The target is the REDY-like protein HapK from Actinomycetes.

Target sequence: MAHRVFFLNKLREGVDPAAYEQWVRQTDYPMARGFPSIERYEVTKLDATLEGGPPAYHYLEVLEITSIDEYRETLATPEFRQLLDEWSQFVASTESIHGGIIE

Starting nanobody binder, numbered sequentially along the chain: QVQLVESGGGLVQPGRSLRLSCAASGYTYPLPLPAWYRQAPGKQRELVASINSAGLTDYADSVKGRFTISRDNGKNTVYLQMNSLKPEDTAVYYCNVQYLGYWGQGTQVTVSS

All structures and binding outcomes here are computed predictions, and none was measured.

The first trial made the edit L56E in the binder's CDR2, where leucine rested against R12 in a target loop. Predicted affinity was essentially unchanged, so the starting design remained the baseline. The glutamate kept that contact and added a salt bridge to R12. Binder D58 already paired with this arginine, so another acid may have had little to offer.

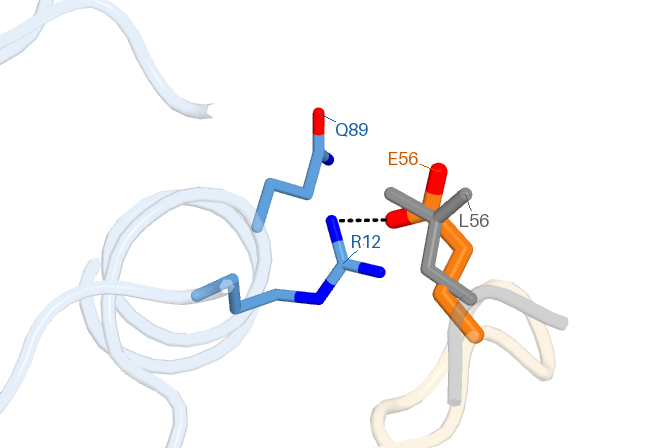
L56E near target R12 and Q89, with the old side chain in gray, the new one in orange and target residues in blue. Each close-up shows one of several predicted models, with close polar atoms joined by dashes; only those that persist from model to model count as bonds in the text.

Trial 2 combined T57N in CDR2 with L100A in CDR3. The threonine had only grazed target R12, while the leucine lay against the target's helical L75 and L84. The pair underperformed in silico and was dropped. N57 remained peripheral, and A100 merely brushed target R72 and L75. Lost hydrophobic contact was the likelier cause, although neither edit was tested alone.

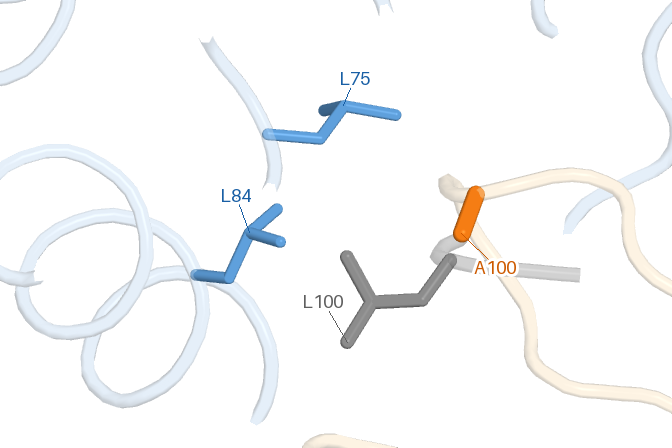
L100A with target L75 and L84.

Trial 3 introduced Y27D in CDR1 and N52D in CDR2. The tyrosine had leaned on target R81, and the asparagine had hydrogen-bonded to the backbone of target S88. Predicted affinity decreased sharply, and the baseline stood. The aspartates formed salt bridges with target R81 and R12, respectively, but the S88 bond disappeared, as did the bridge from binder K64 to target E13. The new charge pairs apparently could not replace the contacts they displaced.

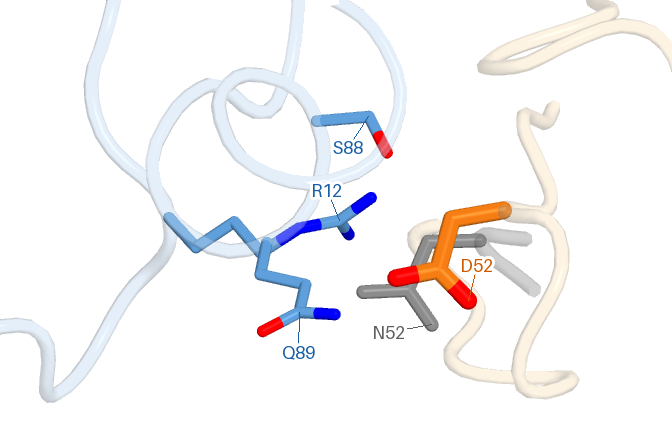
N52D with target R12, S88 and Q89.

In trial 4, A54D replaced a CDR2 alanine that had no steady contact with the target. The edit was predicted to boost binding and entered the baseline. D54 hydrogen-bonded to Q89 on a target helix, while binder N52 gained a bond to S88 and binder L56 settled against Q89. Reaching this polar patch probably helped seat the loop.

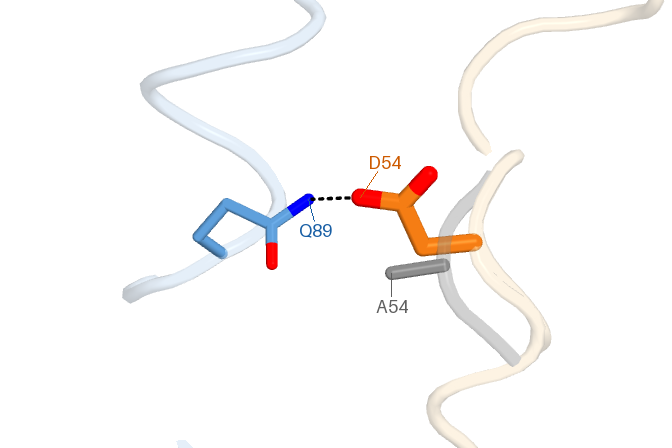
A54D with target Q89.

Trial 5 paired T28P, at a CDR1 position without steady target contact, with S53K, at a CDR2 serine then only skimming target R81 and D85. The prediction hardly moved, and neither edit was kept. P28 stayed clear of the target, and K53 lay against D85 without forming a salt bridge. Binder D58 gained contacts with target R12 and E13, perhaps offsetting losses at R81 and S88.

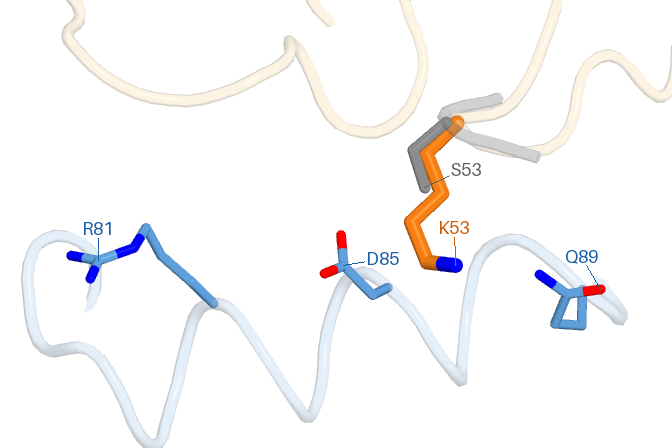
S53K with target R81, D85 and Q89.

Trial 6 tested D58N and Y99M. The CDR2 aspartate had touched target A92. The CDR3 tyrosine had nestled among target F7, L75, F80, L84 and W87 and hydrogen-bonded to target E61. A large predicted loss ruled the pair out. N58 still touched A92, but M99 retained only F7, L84 and W87, and binder Q98 lost its hydrogen bond to the backbone of target T94. This loosening of CDR3 may have mattered, though the blame could not be assigned to either edit.

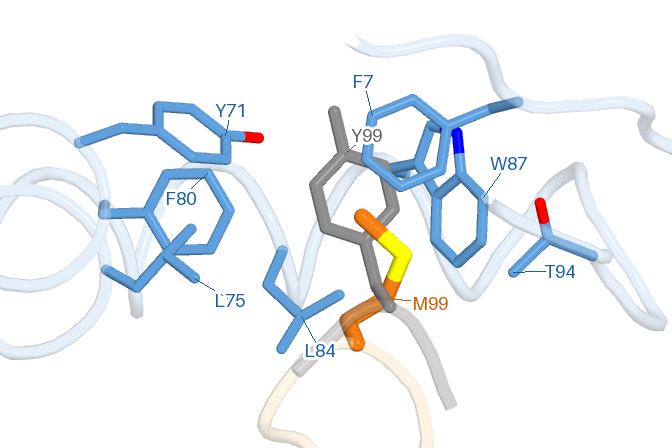
Y99M among target F7, Y71, L75, F80, L84, W87 and T94.

Trial 7 brought together Y27I and Q98W. The tyrosine was by then only in glancing contact with target R81, whereas the CDR3 glutamine rested on S93 and bonded to the T94 backbone in a target strand. The design underperformed badly in silico and was discarded. I27 had no steady partner, W98 only grazed target F7 and T94, and the binder shifted its pose. A bulky indole was plausibly a poor substitute for a slender amide at the strand.

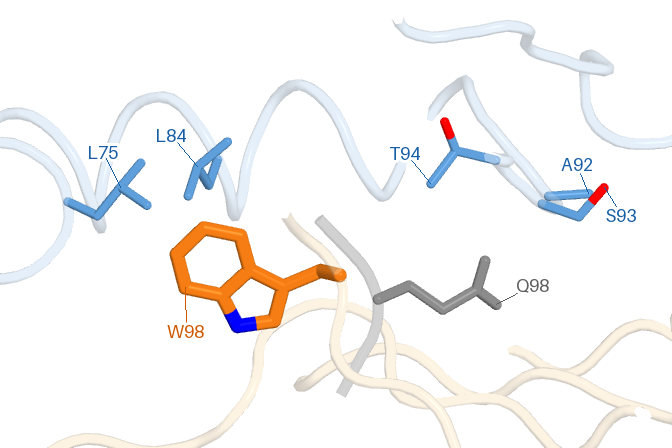
Q98W with target L75, L84, A92, S93 and T94.

Trial 8 combined P34V, at a CDR1 proline with no steady target contact, and Y99K, at the tyrosine in the target's hydrophobic pocket. Predicted affinity increased, and both edits were carried forward. V34 made no steady contact either. K99 laid its carbon chain against target F7, L84 and W87 and formed a salt bridge with E61, while binder Q98 pressed closer to T94. Lysine can suit a greasy pocket that holds an acid, but the valine could also have helped by altering CDR1's shape.

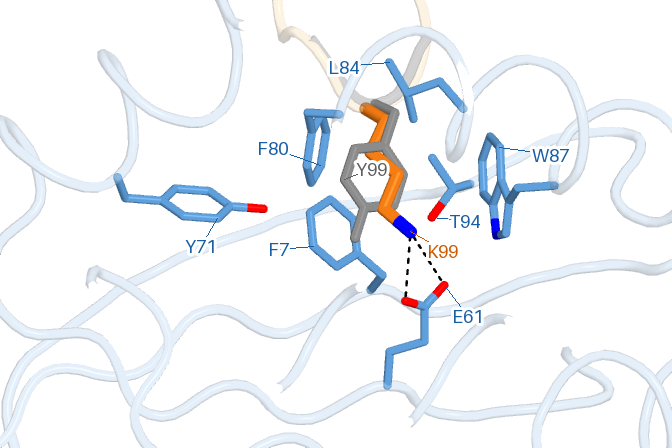
Y99K among target F7, E61, Y71, F80, L84, W87 and T94.

The edits in trial 9 were Y29D, at a CDR1 tyrosine lightly touching target R81, and Q98H, at the glutamine bonded to target T94. Together they were predicted to diminish binding greatly, and both were rejected. D29 formed no salt bridge. H98 contacted target W87, S93 and T94 but lacked the backbone bond, and binder P30 and P32 let go of R81. As in trials 6 and 7, a steep decline accompanied loss of the T94 bond, suggesting that it anchored CDR3.

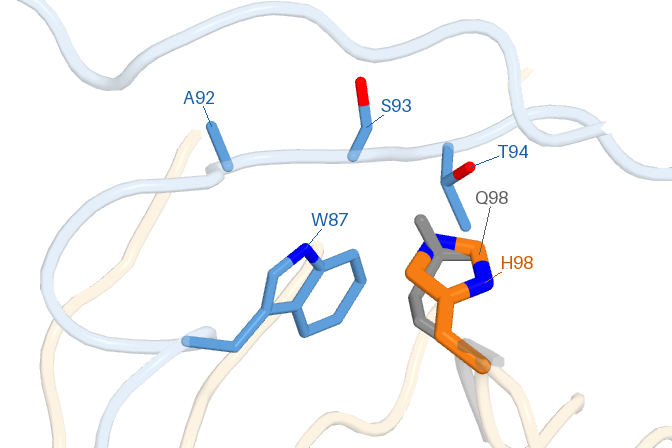
Q98H with target W87, A92, S93 and T94.

Trial 10 placed prolines in CDR1 through T28P and L31P. The threonine had no steady partner, and the leucine just reached target R81. There was no clear predicted gain or loss, so the baseline was retained. P28 brushed target A76, and P31 brushed R81. Both positions seemed too marginal to the interface to matter much.

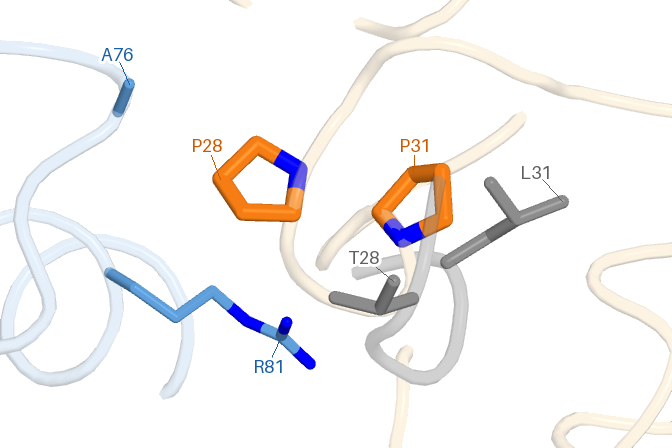
L31P and T28P with target A76 and R81.

Trial 11 applied the reversions D54A and K99Y, removing the aspartate bonded to target Q89 and the lysine paired with target E61. The design matched the baseline in silico and did not replace it. A54 lost touch with the target, while Y99 recovered its broad pocket contacts and its hydrogen bond to E61. This variant differed from the start only by P34V, which suggested that the valine contributed indirectly and that D54 and K99 were dispensable in its presence.

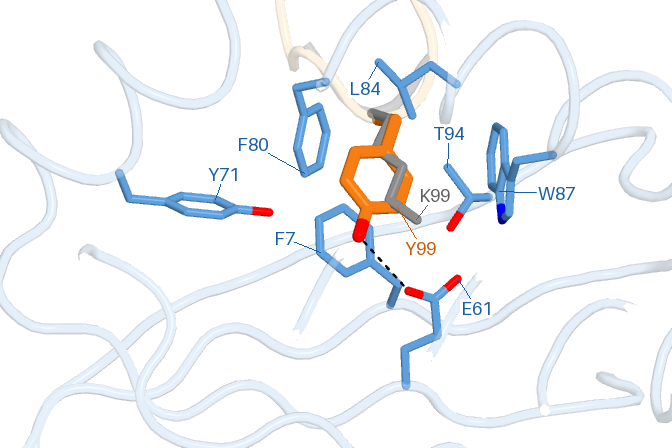
K99Y among target F7, E61, Y71, F80, L84, W87 and T94.

Trial 12 joined L31I, at the leucine skimming target R81, with D54E, at the aspartate bonded to target Q89. Predicted affinity held level, and the edits were set aside. I31 made no steady contact, and E54 preserved the Q89 bond. The site appeared to accept an acid of either length.

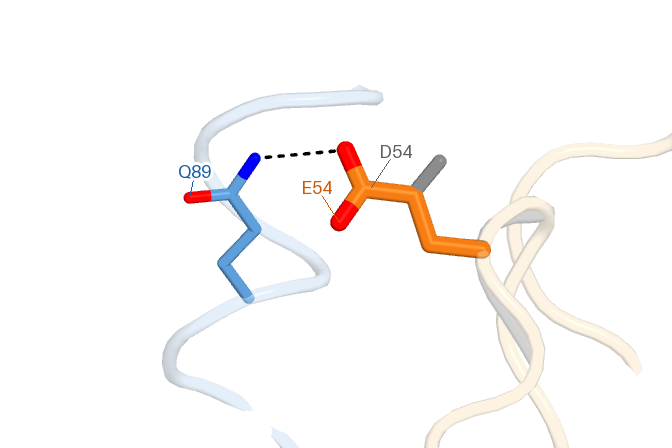
D54E with target Q89.

Trial 13 returned to S53K, this time alone, in a baseline where the serine hydrogen-bonded to target D85. The variant outperformed the baseline in silico and took its place. K53 both lay against D85 and formed a salt bridge with it. Binder Y29 also gained a hydrogen bond to target R81 as P30 and P32 released it. The charge pair, absent in trial 5, was the likely benefit, and its formation seemed to depend on the surrounding sequence.

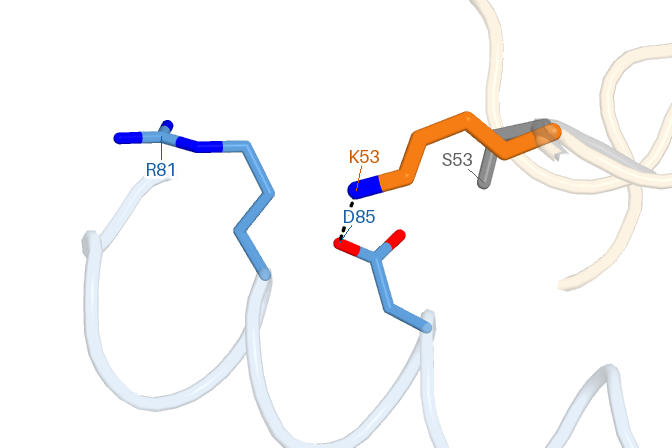
S53K with target R81 and D85.

Trial 14 reversed a charge with D58K. The aspartate had touched target A92, formed a salt bridge with R12 and bonded to the backbone of E13, while sitting close to that glutamate's like charge. Predicted binding was about the same, and the baseline kept D58. Of these contacts, K58 held only A92, but binder N52 and L56 gained contacts with target S88 and Q89. The aspartate's attraction to R12 may have been largely cancelled by repulsion from E13.

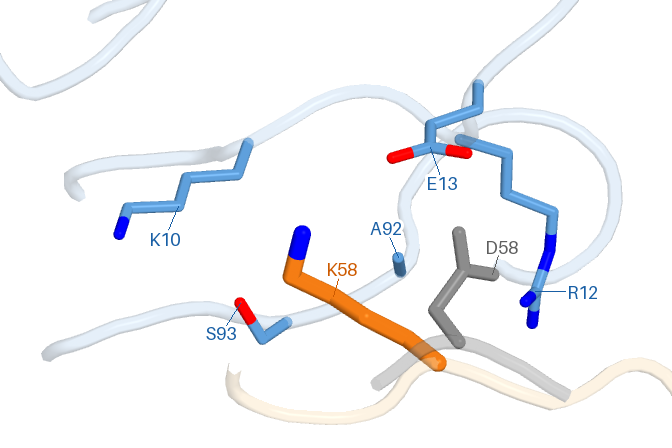
D58K with target K10, R12, E13, A92 and S93.

In trial 15, K99I replaced the lysine that bridged to target E61 and contacted F7, F80, L84 and W87. Predicted affinity neither rose nor fell appreciably, and lysine stayed. I99 gave up the salt bridge but kept the hydrophobic contacts and added target T94. Nonpolar packing could apparently stand in for the charge pair, perhaps because burying a charge carries its own cost.

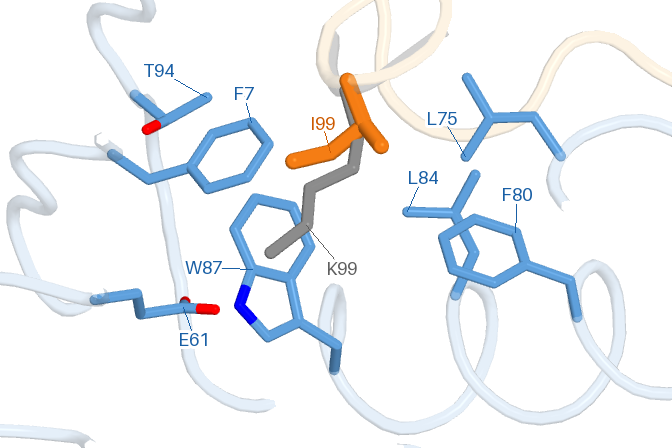
K99I among target F7, E61, L75, F80, L84, W87 and T94.

Trial 16 made the conservative edit L100I at the leucine lying against target L75 and L84. The two designs were comparable in silico, and leucine was retained. I100 held L84 but lost L75. Unlike the alanine of trial 2, it probably supplied enough bulk to cover much of the patch.

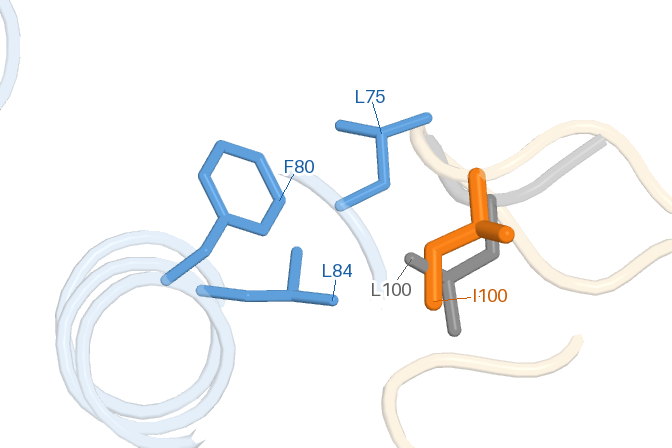
L100I with target L75, F80 and L84.

Trial 17 coupled T28P, at the threonine without a steady partner, to D58S, at the aspartate beside target R12, E13 and A92. The result was a predicted gain, and both edits joined the baseline. P28 remained out of contact, and S58 only grazed R12 and A92. Binder N52 bonded to S88 and L56 met Q89, although the framework's D61 came near the like charge of target E13. A small neutral residue may have eased the fit of CDR2, or proline may have stiffened CDR1, but this trial could not separate the two.

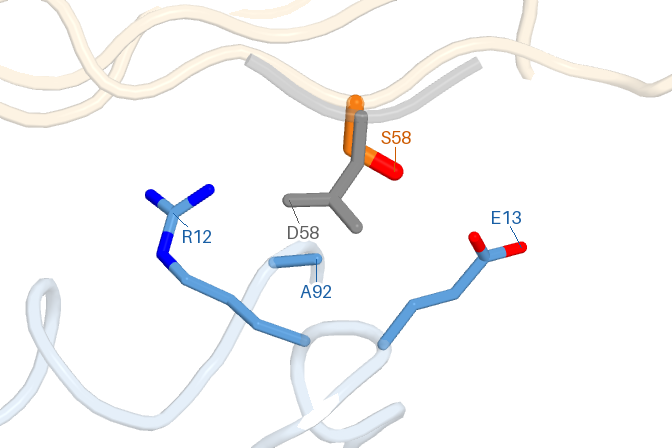
D58S with target R12, E13 and A92.

Trial 18 shortened a CDR1 side chain with L33V, where leucine rested on target W87. The edit was predicted to diminish binding and was not kept. V33 made only faint contact with target W87, S88 and A92. Valine was probably too short to sit firmly against the tryptophan ring.

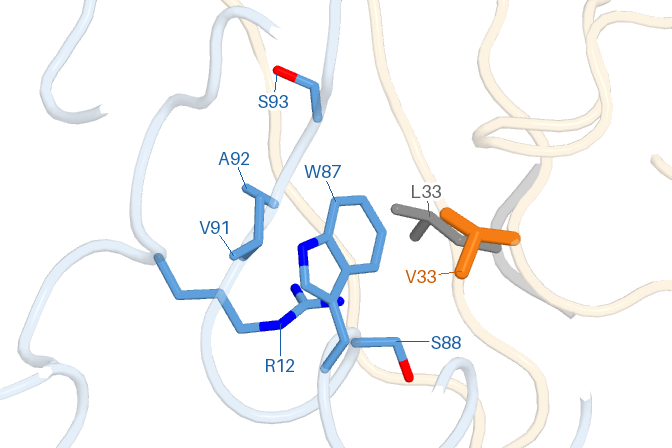
L33V with target R12, W87, S88, V91, A92 and S93.

Trial 19 combined L56F, at the leucine against target R12 and Q89, with L100V, at the leucine against target L75 and L84. Predicted affinity decreased markedly, leaving the baseline in place. F56 kept only R12, and V100 scarcely reached either target leucine. A hydrogen bond from binder N52 to S88 and the salt bridge from binder K53 to D85 also vanished. Crowding in CDR2 and underfilling in CDR3 could each have contributed.

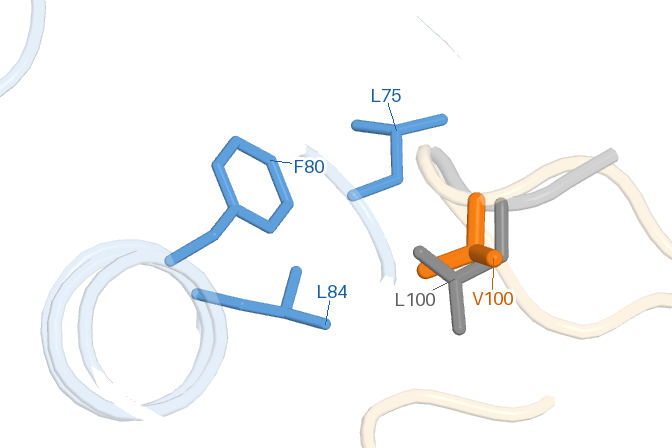
L100V with target L75, F80 and L84.

The best design was that of trial 17, carrying T28P, P34V, S53K, A54D, D58S and Y99K. It far outperformed the starting nanobody in silico, and its interface was predicted with confidence.

Final sequence: QVQLVESGGGLVQPGRSLRLSCAASGYPYPLPLVAWYRQAPGKQRELVASINKDGLTSYADSVKGRFTISRDNGKNTVYLQMNSLKPEDTAVYYCNVQKLGYWGQGTQVTVSS

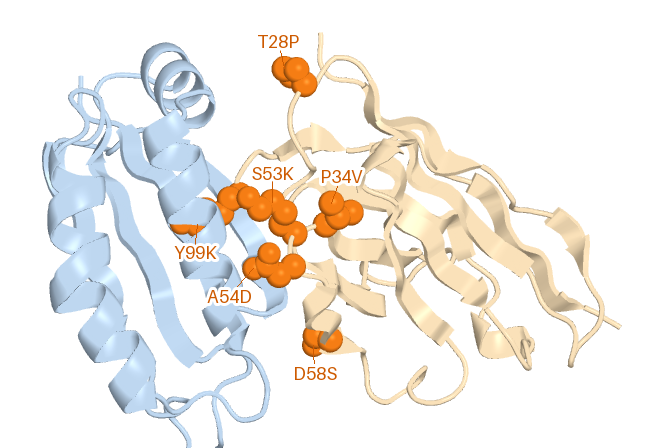
The whole final complex, with the target in pale blue, the binder in pale orange and side chains that differ from the start as orange spheres.

For this target, the predictions favor a binder that covers the hydrophobic surface around F7, L75, L84 and W87. Binder position 33 did better with leucine than valine, and position 100 accepted leucine or isoleucine. Position 99 accommodated tyrosine, lysine or isoleucine, so pairing with target E61 was optional. Valine at binder position 34 appeared useful without touching the target.

Around that core, the predictions favor well-placed polar groups on the binder: glutamine at 98 for the target's T94 backbone, asparagine at 52 for S88, and lysine at 53 for D85. An acid at 54 can engage target Q89 but was not essential, and position 58 needed no charge beside the target's opposing R12 and E13.

The clearest edit to avoid is shortening binder L33. Designs with a smaller residue at 100, a ring at 98, methionine at 99, phenylalanine at 56 or aspartate at 27, 29 or 52 also showed predicted losses, though each carried a second edit. New salt bridges alone were an unreliable guide, and the predictions favor adding them only where the existing packing and backbone hydrogen bonds survive.